Exploring side chains in a minibinder against Basic membrane protein A

The target is Basic membrane protein A from Bacillota: MKNRMRLAAAALALSMAGFGLTGCSGQAKETEAKTEAADKQAGSAQTGDTQEKGDQADDGQAKEGQTADGKTYKVALCLSGAANDMGWCQSAYDGLKLLEADYGCEVTYTENLTPDDIEAAFADYAASGYDVVIGHGYEFGDPAVDVAEQYPDTKFIVTEGEVSADNVASYVSKCEEGGYIMGMLAAGMSESGKVGFIGPIQGASLVKIMNGFEDGAKEVNPDIQVQTAWTGSFTDTALGKEAAQAMIDNGADVIGHCANESGTGAINAAKEAKVYATGDSYDQNDLAPDTILSSSVYHIPHVIEVAFKTVADGTFEGGIYQLGMADGAVSVAPYHNLDSAVPDELKQKISDKIAAIESGEFEVPCDTKPRA

The starting design is a minibinder of 72 residues: SYLQEVQSRAQMTGSEREAWKSGDPQKRLEALLRRYARLLELREDADPEVRRYLDVLLDQSEENIEEIEAEI

A model of the two together, with the target as the first chain:
């Protein structure tokens, strides 16, 4: 079965040659070098002695991927959608499986939970002796707090939650940092002095991204005009296309978004009009390689591993934690084939700003209030 | 960082996600196989930590491929 899949994948790559291979080869070289260096430094406690077979692993780094107390943790993941949706829920499922691979966790999950079922699912896992229960999305927050009182020995982790208790920790991605950098890029590339940003709905988690984009654009060009629109949909590509076309008709020559599939409609409008765009959530360059300058990238598997590491290290505390570029939760995609189109001075400003965000020298405002 | 870059490249691309959302089992299979080939390429020279992550994704991708093939 695996050999057949490897043969089929190789045959498909050969027949589809060009666009997929270019993206893969460009990133692999840099990624390998940094991870190798970080891994070796993280394991600096190595002593050179070898113990039993398990301790003779590659580098003798006994602390890597293990818990401080040597315990095998039971971890459950609760999802409102399909684990294989290839997006939001998939990213959390990948994080769960990473816990299994790195820490030897005993993992399970429940998918397609309705709001009415969340509290019961949490309680069932806690009563069954699970050490950690993860709710992926803000809708898991209140149920986690409600259940947590009855199960003080269970640790609850909520991604994008706005709640906490002694045994409940919420982890929120600083997506406004990605918006800020896309705003700098958009303003720096704009010849008209007008850019656009398209969001789906006016939720706090989305408003902060749009405001971040506006702030970043104004850092590069204080006179920039930022046009904004809310499509009312995460999924309707026609609404995103219509909103972007209206902005382009009004002179916008770079279009950003945070609107999922509605945002890919906006990208299509930018492509057809031969203006630039910025992407969101994942590296979107291959949707329009001559249009998409860069993308904000969110790393949910890493957020889940950062959260679980506090349990593994015995440092878990309830609270609301914000994770950004400094924490590896948010990053900026390569420019790809548009690298030569982005001025070196603009690339340097962006690189310096990312470094300042990562060091804490610069804090992107988290502004959740609509401005327009 | 290196791990974030691998995580980004290991995800489905935009065109692969469009194929997945189409609901067409044949297009879904092609997207899964294209990603699977990219995961194998990323794994080839990966450090142990990155290799463990990629092996998790490869195993899951194989299960998804088997499920889609059963639909065809």

Every structure and every verdict on binding here comes from computation, not from measurement.

The binder meets the target with four helices. Helix 1 lies against target His299 and Gly328, while the following loop and helix 2 reach target Met86, Glu261, Tyr282, Asp286 and Leu287. Helix 3 rests on the target's N-terminal helix around Ala9. Helix 4 touches that same helix at Met5 and also runs along target Gln90 to Asp102. Each mutant is built on the best design so far, called the template, and compared with it. Edits always refer to the binder.

R9Y+R38F ranks lower than the starting design. Neither arginine, on helices 1 and 3, has a lasting contact with the target. The new Tyr9 leans on target Pro334, Phe38 only grazes target Cys24, and the binder shifts so that its Gln60 hydrogen bonds to target Tyr93. These added contacts do not explain the decline.

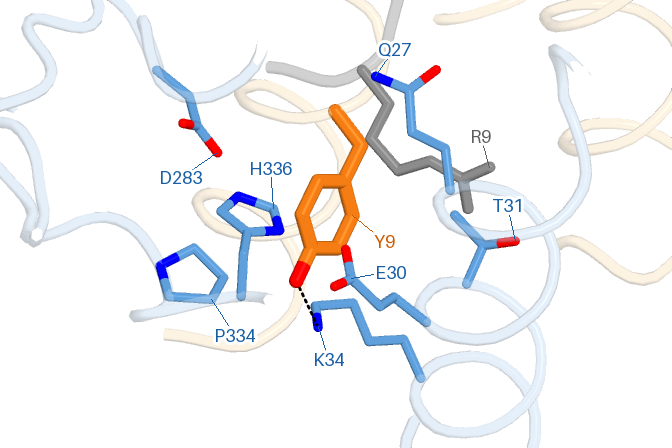
R9Y is shown near target Asp283, Pro334 and His336, with the old side chain gray, the new one orange and target residues blue. In every panel, a dashed line is a polar contact in that particular model; only those that persist from model to model count as bonds in the text.

Y2E+R9A is predicted to diminish binding. Neither helix 1 position holds on to the target before or after. As the pose moves, binder Leu32 meets target Met86, but binder Arg17 loses its hydrogen bond to the backbone of that methionine. The cost may be indirect, arising from the shift or the more negative charge.

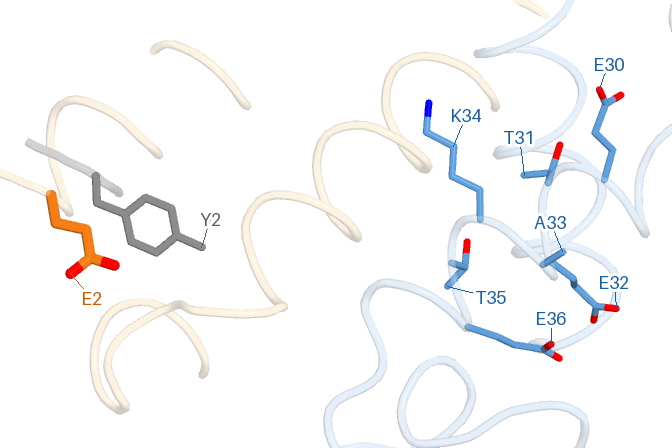
Y2E is shown with target residues Glu30 through Glu36.

With R9F+K21R+E62L, the modelled interaction gets weaker. Phe9 finds no partner, and Arg21 preserves the lysine's salt bridge to target Glu261. On helix 4, Leu62 lies against target Arg6, giving up the glutamate's salt bridge to target Lys2 and its contact with Met5. Helix 3 also loses some packing against the target's N-terminal helix. These losses may outweigh the polar contacts gained elsewhere.

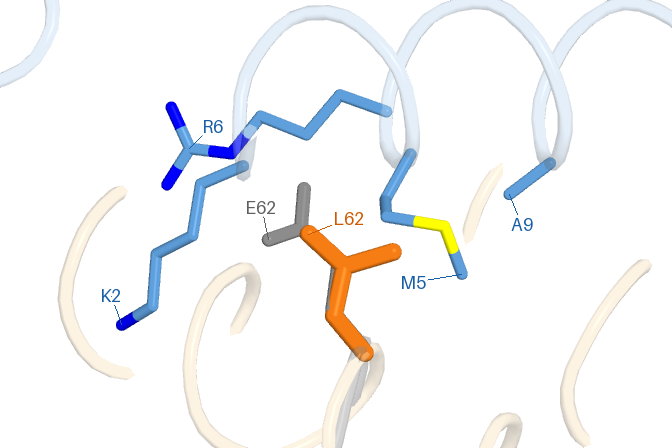
E62L is shown beside target Lys2, Met5 and Arg6, with the old binder laid onto the new pose.

S8T+N64R ranks higher. Ser8 on helix 1 and Asn64 on helix 4 only skim the target. Thr8, with its extra methyl group, settles against target Val297, and the longer Arg64 reaches target Asn84 and Met86. Both plausibly fill loose spots, though their contributions cannot be separated. This mutant becomes the template.

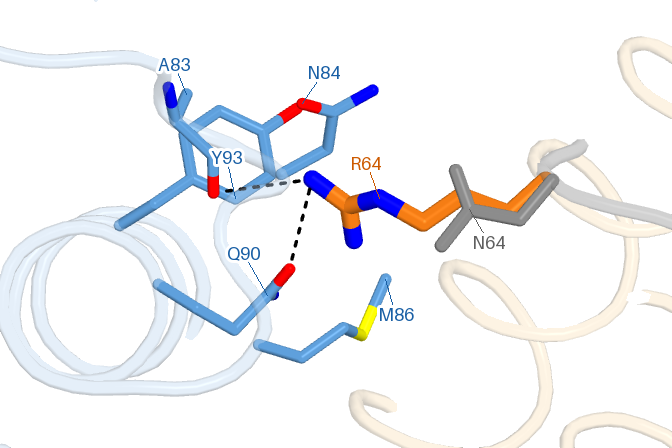
N64R is shown with target Asn84, Met86 and Gln90.

S15K+Y53K is predicted to boost binding. At the start of helix 2, Lys15 keeps the backbone hydrogen bond to target Asp286 and replaces the serine's side-chain bond with packing. On helix 4, Lys53 lies against target Leu98 as the tyrosine does, and adds salt bridges to target Asp102 and Glu305. Positive charge near these acidic residues may be what helps. Both edits join the template.

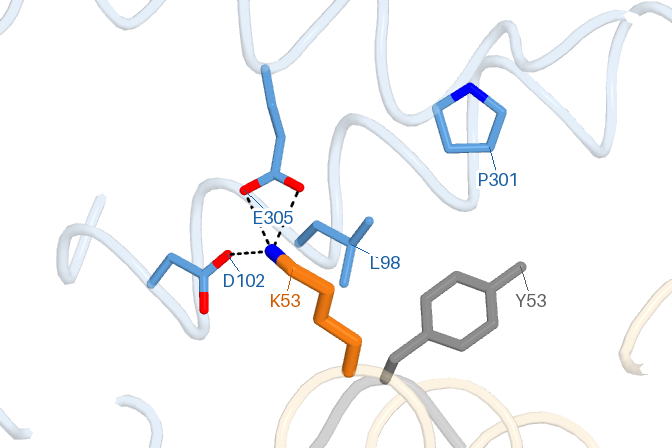
Y53K is shown with target Leu98, Asp102 and Glu305.

Q4E+Q7N+R17E ranks far lower. Glu4 loses the glutamine's contact with target His299 and its hydrogen bond to the Gly328 backbone, and sits near the like charge of target Glu358. Position 7 remains marginal. Glu17 still touches target Tyr282, but reverses a charge on helix 2, which faces target Asp286 and Glu261. Repulsion is a reasonable explanation, with either glutamate a possible source.

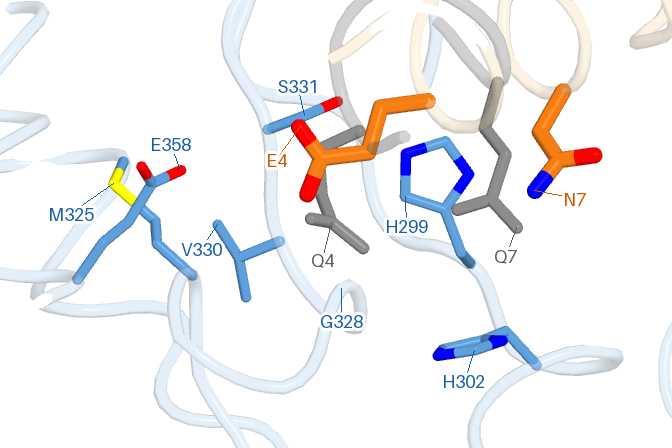
Q4E+Q7N is shown with target His299, Gly328, Ser331 and Glu358.

T13S+R28Q leaves the ranking about the same. In the loop, Ser13 keeps the hydroxyl group and the hydrogen bond to target Asp286, though the threonine's packing there disappears. Position 28 has no stable partner in either form. The threonine's methyl group seems dispensable, but the template stays as it is.

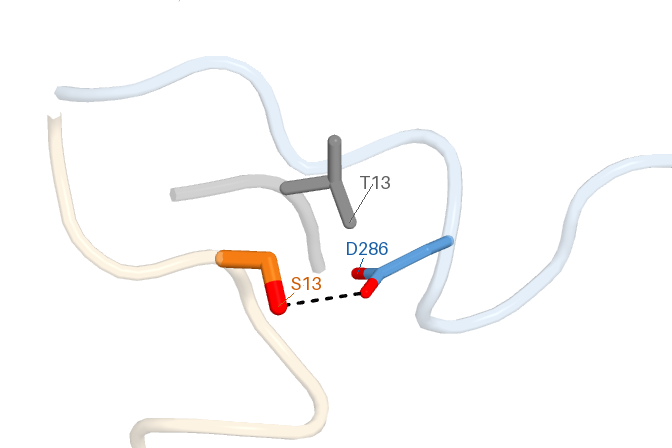
T13S is shown beside target Asp286.

The modelled interaction gets much weaker with K15R+R17I. Arg15 retains the lysine's contacts with target Asp286 and adds a hydrogen bond to its backbone, while Ile17 still rests on target Tyr282. The contacts do not account for so large a drop. One possibility is that a short, branched hydrocarbon cannot supply the reach and charge of binder Arg17.

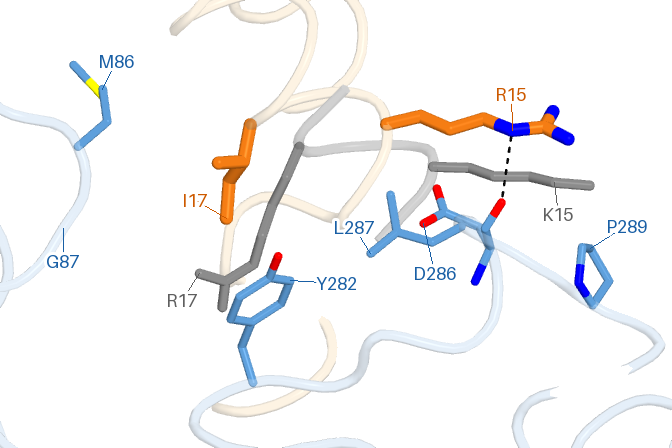
K15R+R17I is shown with target Met86, Tyr282 and Asp286.

Q4H+E18D is predicted to diminish binding. His4 maintains the hydrogen bond to the backbone of target Gly328 but no longer lies against His299 or Ser331. On helix 2, Asp18 is a carbon shorter than glutamate and scarcely reaches target Leu287. Looser packing at either site could be responsible.

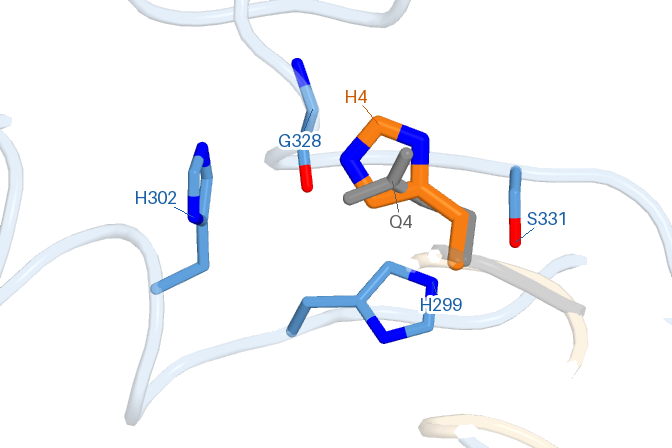
Q4H is shown with target His299, Gly328 and Ser331, with the old binder laid onto the new pose.

Q4V+Q7M ranks about level with the template and is not kept. Val4 touches target His299 but lets go of Gly328 and Ser331, and Met7 makes no lasting contact. Meanwhile, binder Glu30 and Leu40 settle against target Leu12 and Arg6. Either these gains compensate, or the hydrogen bond from binder Gln4 matters little.

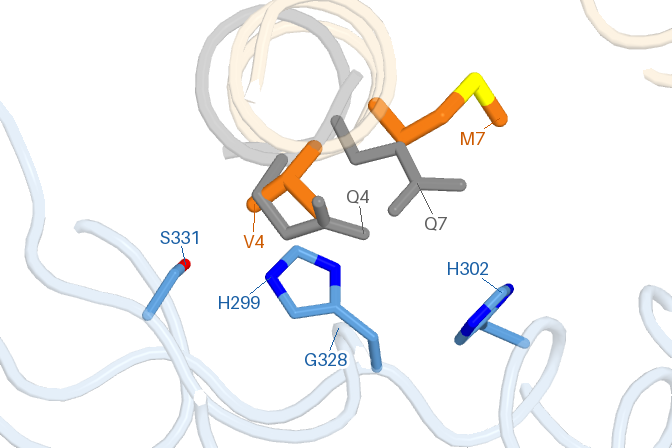
Q4V+Q7M is shown with target His299, His302, Gly328 and Ser331.

For K15N+L57K+R64S, the modelled interaction gets weaker. Asn15 adds hydrogen bonds to target Asp286, but helix 4 loses packing. Lys57 only brushes target Asp94, where the leucine sits snugly, and little Ser64 falls short of target Asn84 and Met86. The extra hydrogen bonding apparently cannot make up for the lost surface contact.

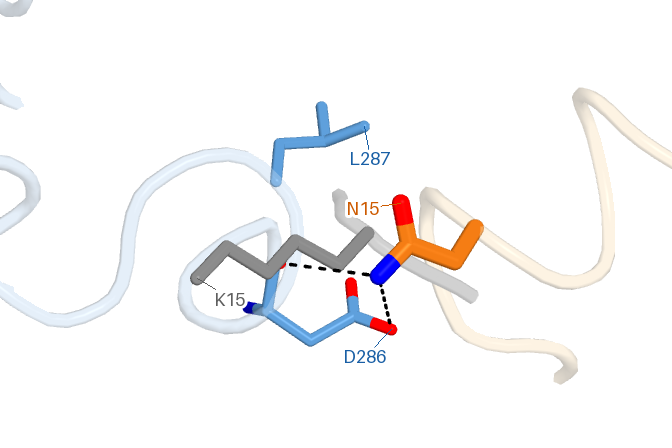
K15N is shown with target Asp286 and Leu287.

M12L+R17Q ranks lower. Leu12 takes over the methionine's contact with target Met86. Gln17 stays against target Tyr282 and gains a hydrogen bond to the Met86 backbone, so the contacts offer no clear cause. Every mutant that replaces binder Arg17 has fallen behind, which suggests its charge or shape matters, although each also carries other changes.

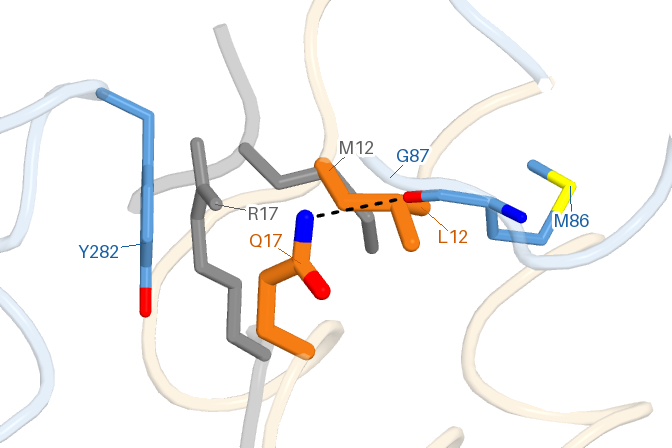
M12L+R17Q is shown with target Met86, Gly87 and Tyr282.

K53Y+Q60I+R64H is predicted to boost binding. In the template, Gln60 hardly meets target Gln90 and Tyr93, whereas Ile60 nestles against target Tyr93, Asp94 and Lys97. An aromatic ring and the hydrocarbon stem of a lysine make suitable neighbours for a nonpolar side chain. His64 preserves the packing against target Asn84 and Met86. The restored Tyr53 stays on target Leu98 without the lysine's salt bridges. Packing by Ile60 is a plausible source of the gain, but no mutant isolates it. All three edits enter the template.

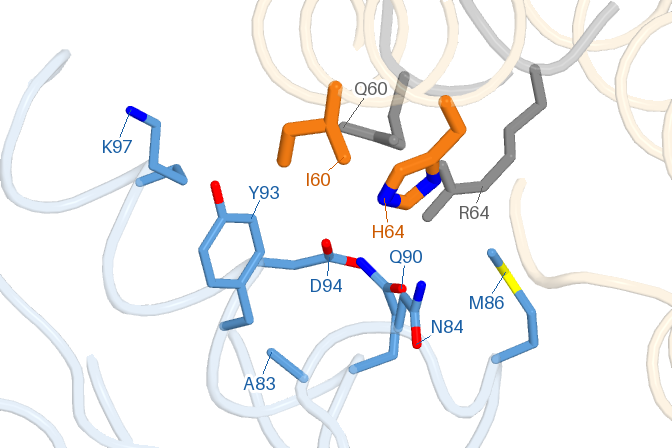
Q60I+R64H is shown with target Asn84, Met86, Tyr93, Asp94 and Lys97.

Predicted binding is essentially unchanged by I60V+H64R. The smaller Val60 keeps target Tyr93 and Lys97 but loses Asp94. Arg64 adds contact with target Tyr93 and hydrogen bonds to Gln90 and the Ala83 backbone. The gains and the loss may cancel, or each may be minor. The template is retained.

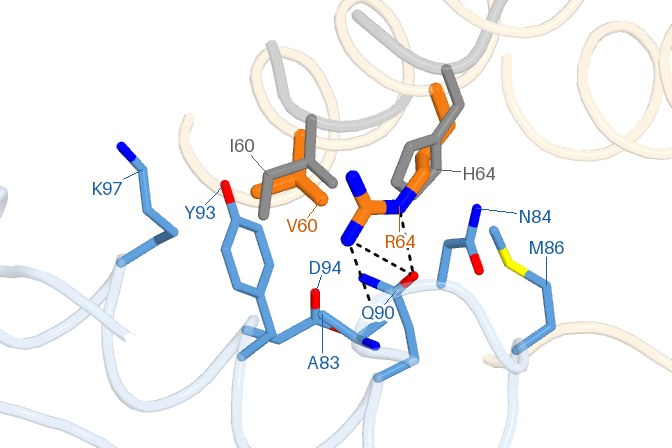
I60V+H64R is shown with target Ala83, Gln90, Tyr93, Asp94 and Lys97.

Q4V+Q7M+H64R ranks about even with the template. Val4 again gives up target Gly328 and Ser331, while Met7 this time lies against target His299 and His302. Arg64 again hydrogen bonds to target Gln90 and the Ala83 backbone. The new contacts bring no net benefit, and the edits are not carried forward.

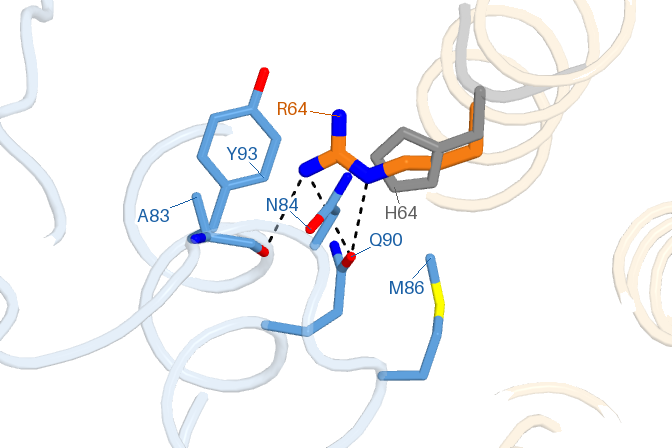
H64R is shown with target Ala83, Asn84, Met86 and Gln90.

The best design overall is the starting sequence with S8T+S15K+Q60I+N64H. It ranks far higher than the start, and its interface is predicted with confidence.

Its sequence is: SYLQEVQTRAQMTGKEREAWKSGDPQKRLEALLRRYARLLELREDADPEVRRYLDVLLDISEEHIEEIEAEI

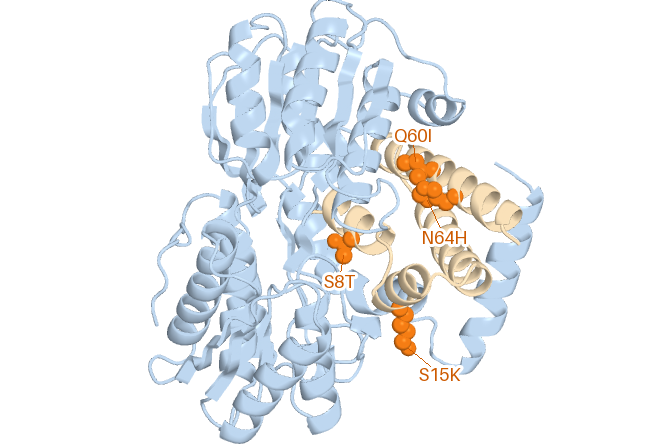
The whole final complex is shown with the target pale blue, the binder pale orange and the side chains of S8T+S15K+Q60I+N64H as orange spheres.

Against this target, the predictions favor a binder whose helix 4 is well filled out. That means a branched nonpolar residue at position 60 against target Tyr93 and Lys97, leucine at 57 beside target Asp94, and histidine or arginine at 64, large enough to reach target Asn84 and Met86. Either tyrosine or lysine at 53 can cover target Leu98. On helix 1, they favor threonine at 8 against target Val297. Since the edits come in groups, these individual preferences are inferences.

The favored design also holds target Asp286 through a hydroxyl at binder position 13 and the backbone of positions 14 and 15, with lysine at 15. Binder Arg17, Glu18 and Lys21 stay against target Tyr282, Leu287 and Glu261 respectively, and binder Leu33, Tyr36 and Glu62 lie along the target's N-terminal helix. The predictions disfavor mutants that add negative charge near the target's acidic residues, shorten side chains until they lose contact, or replace binder Arg17. Those replacing binder Arg9 also fare worse, despite its lack of a steady partner. Extra hydrogen bonds alone are a poor guide to which design ranks higher.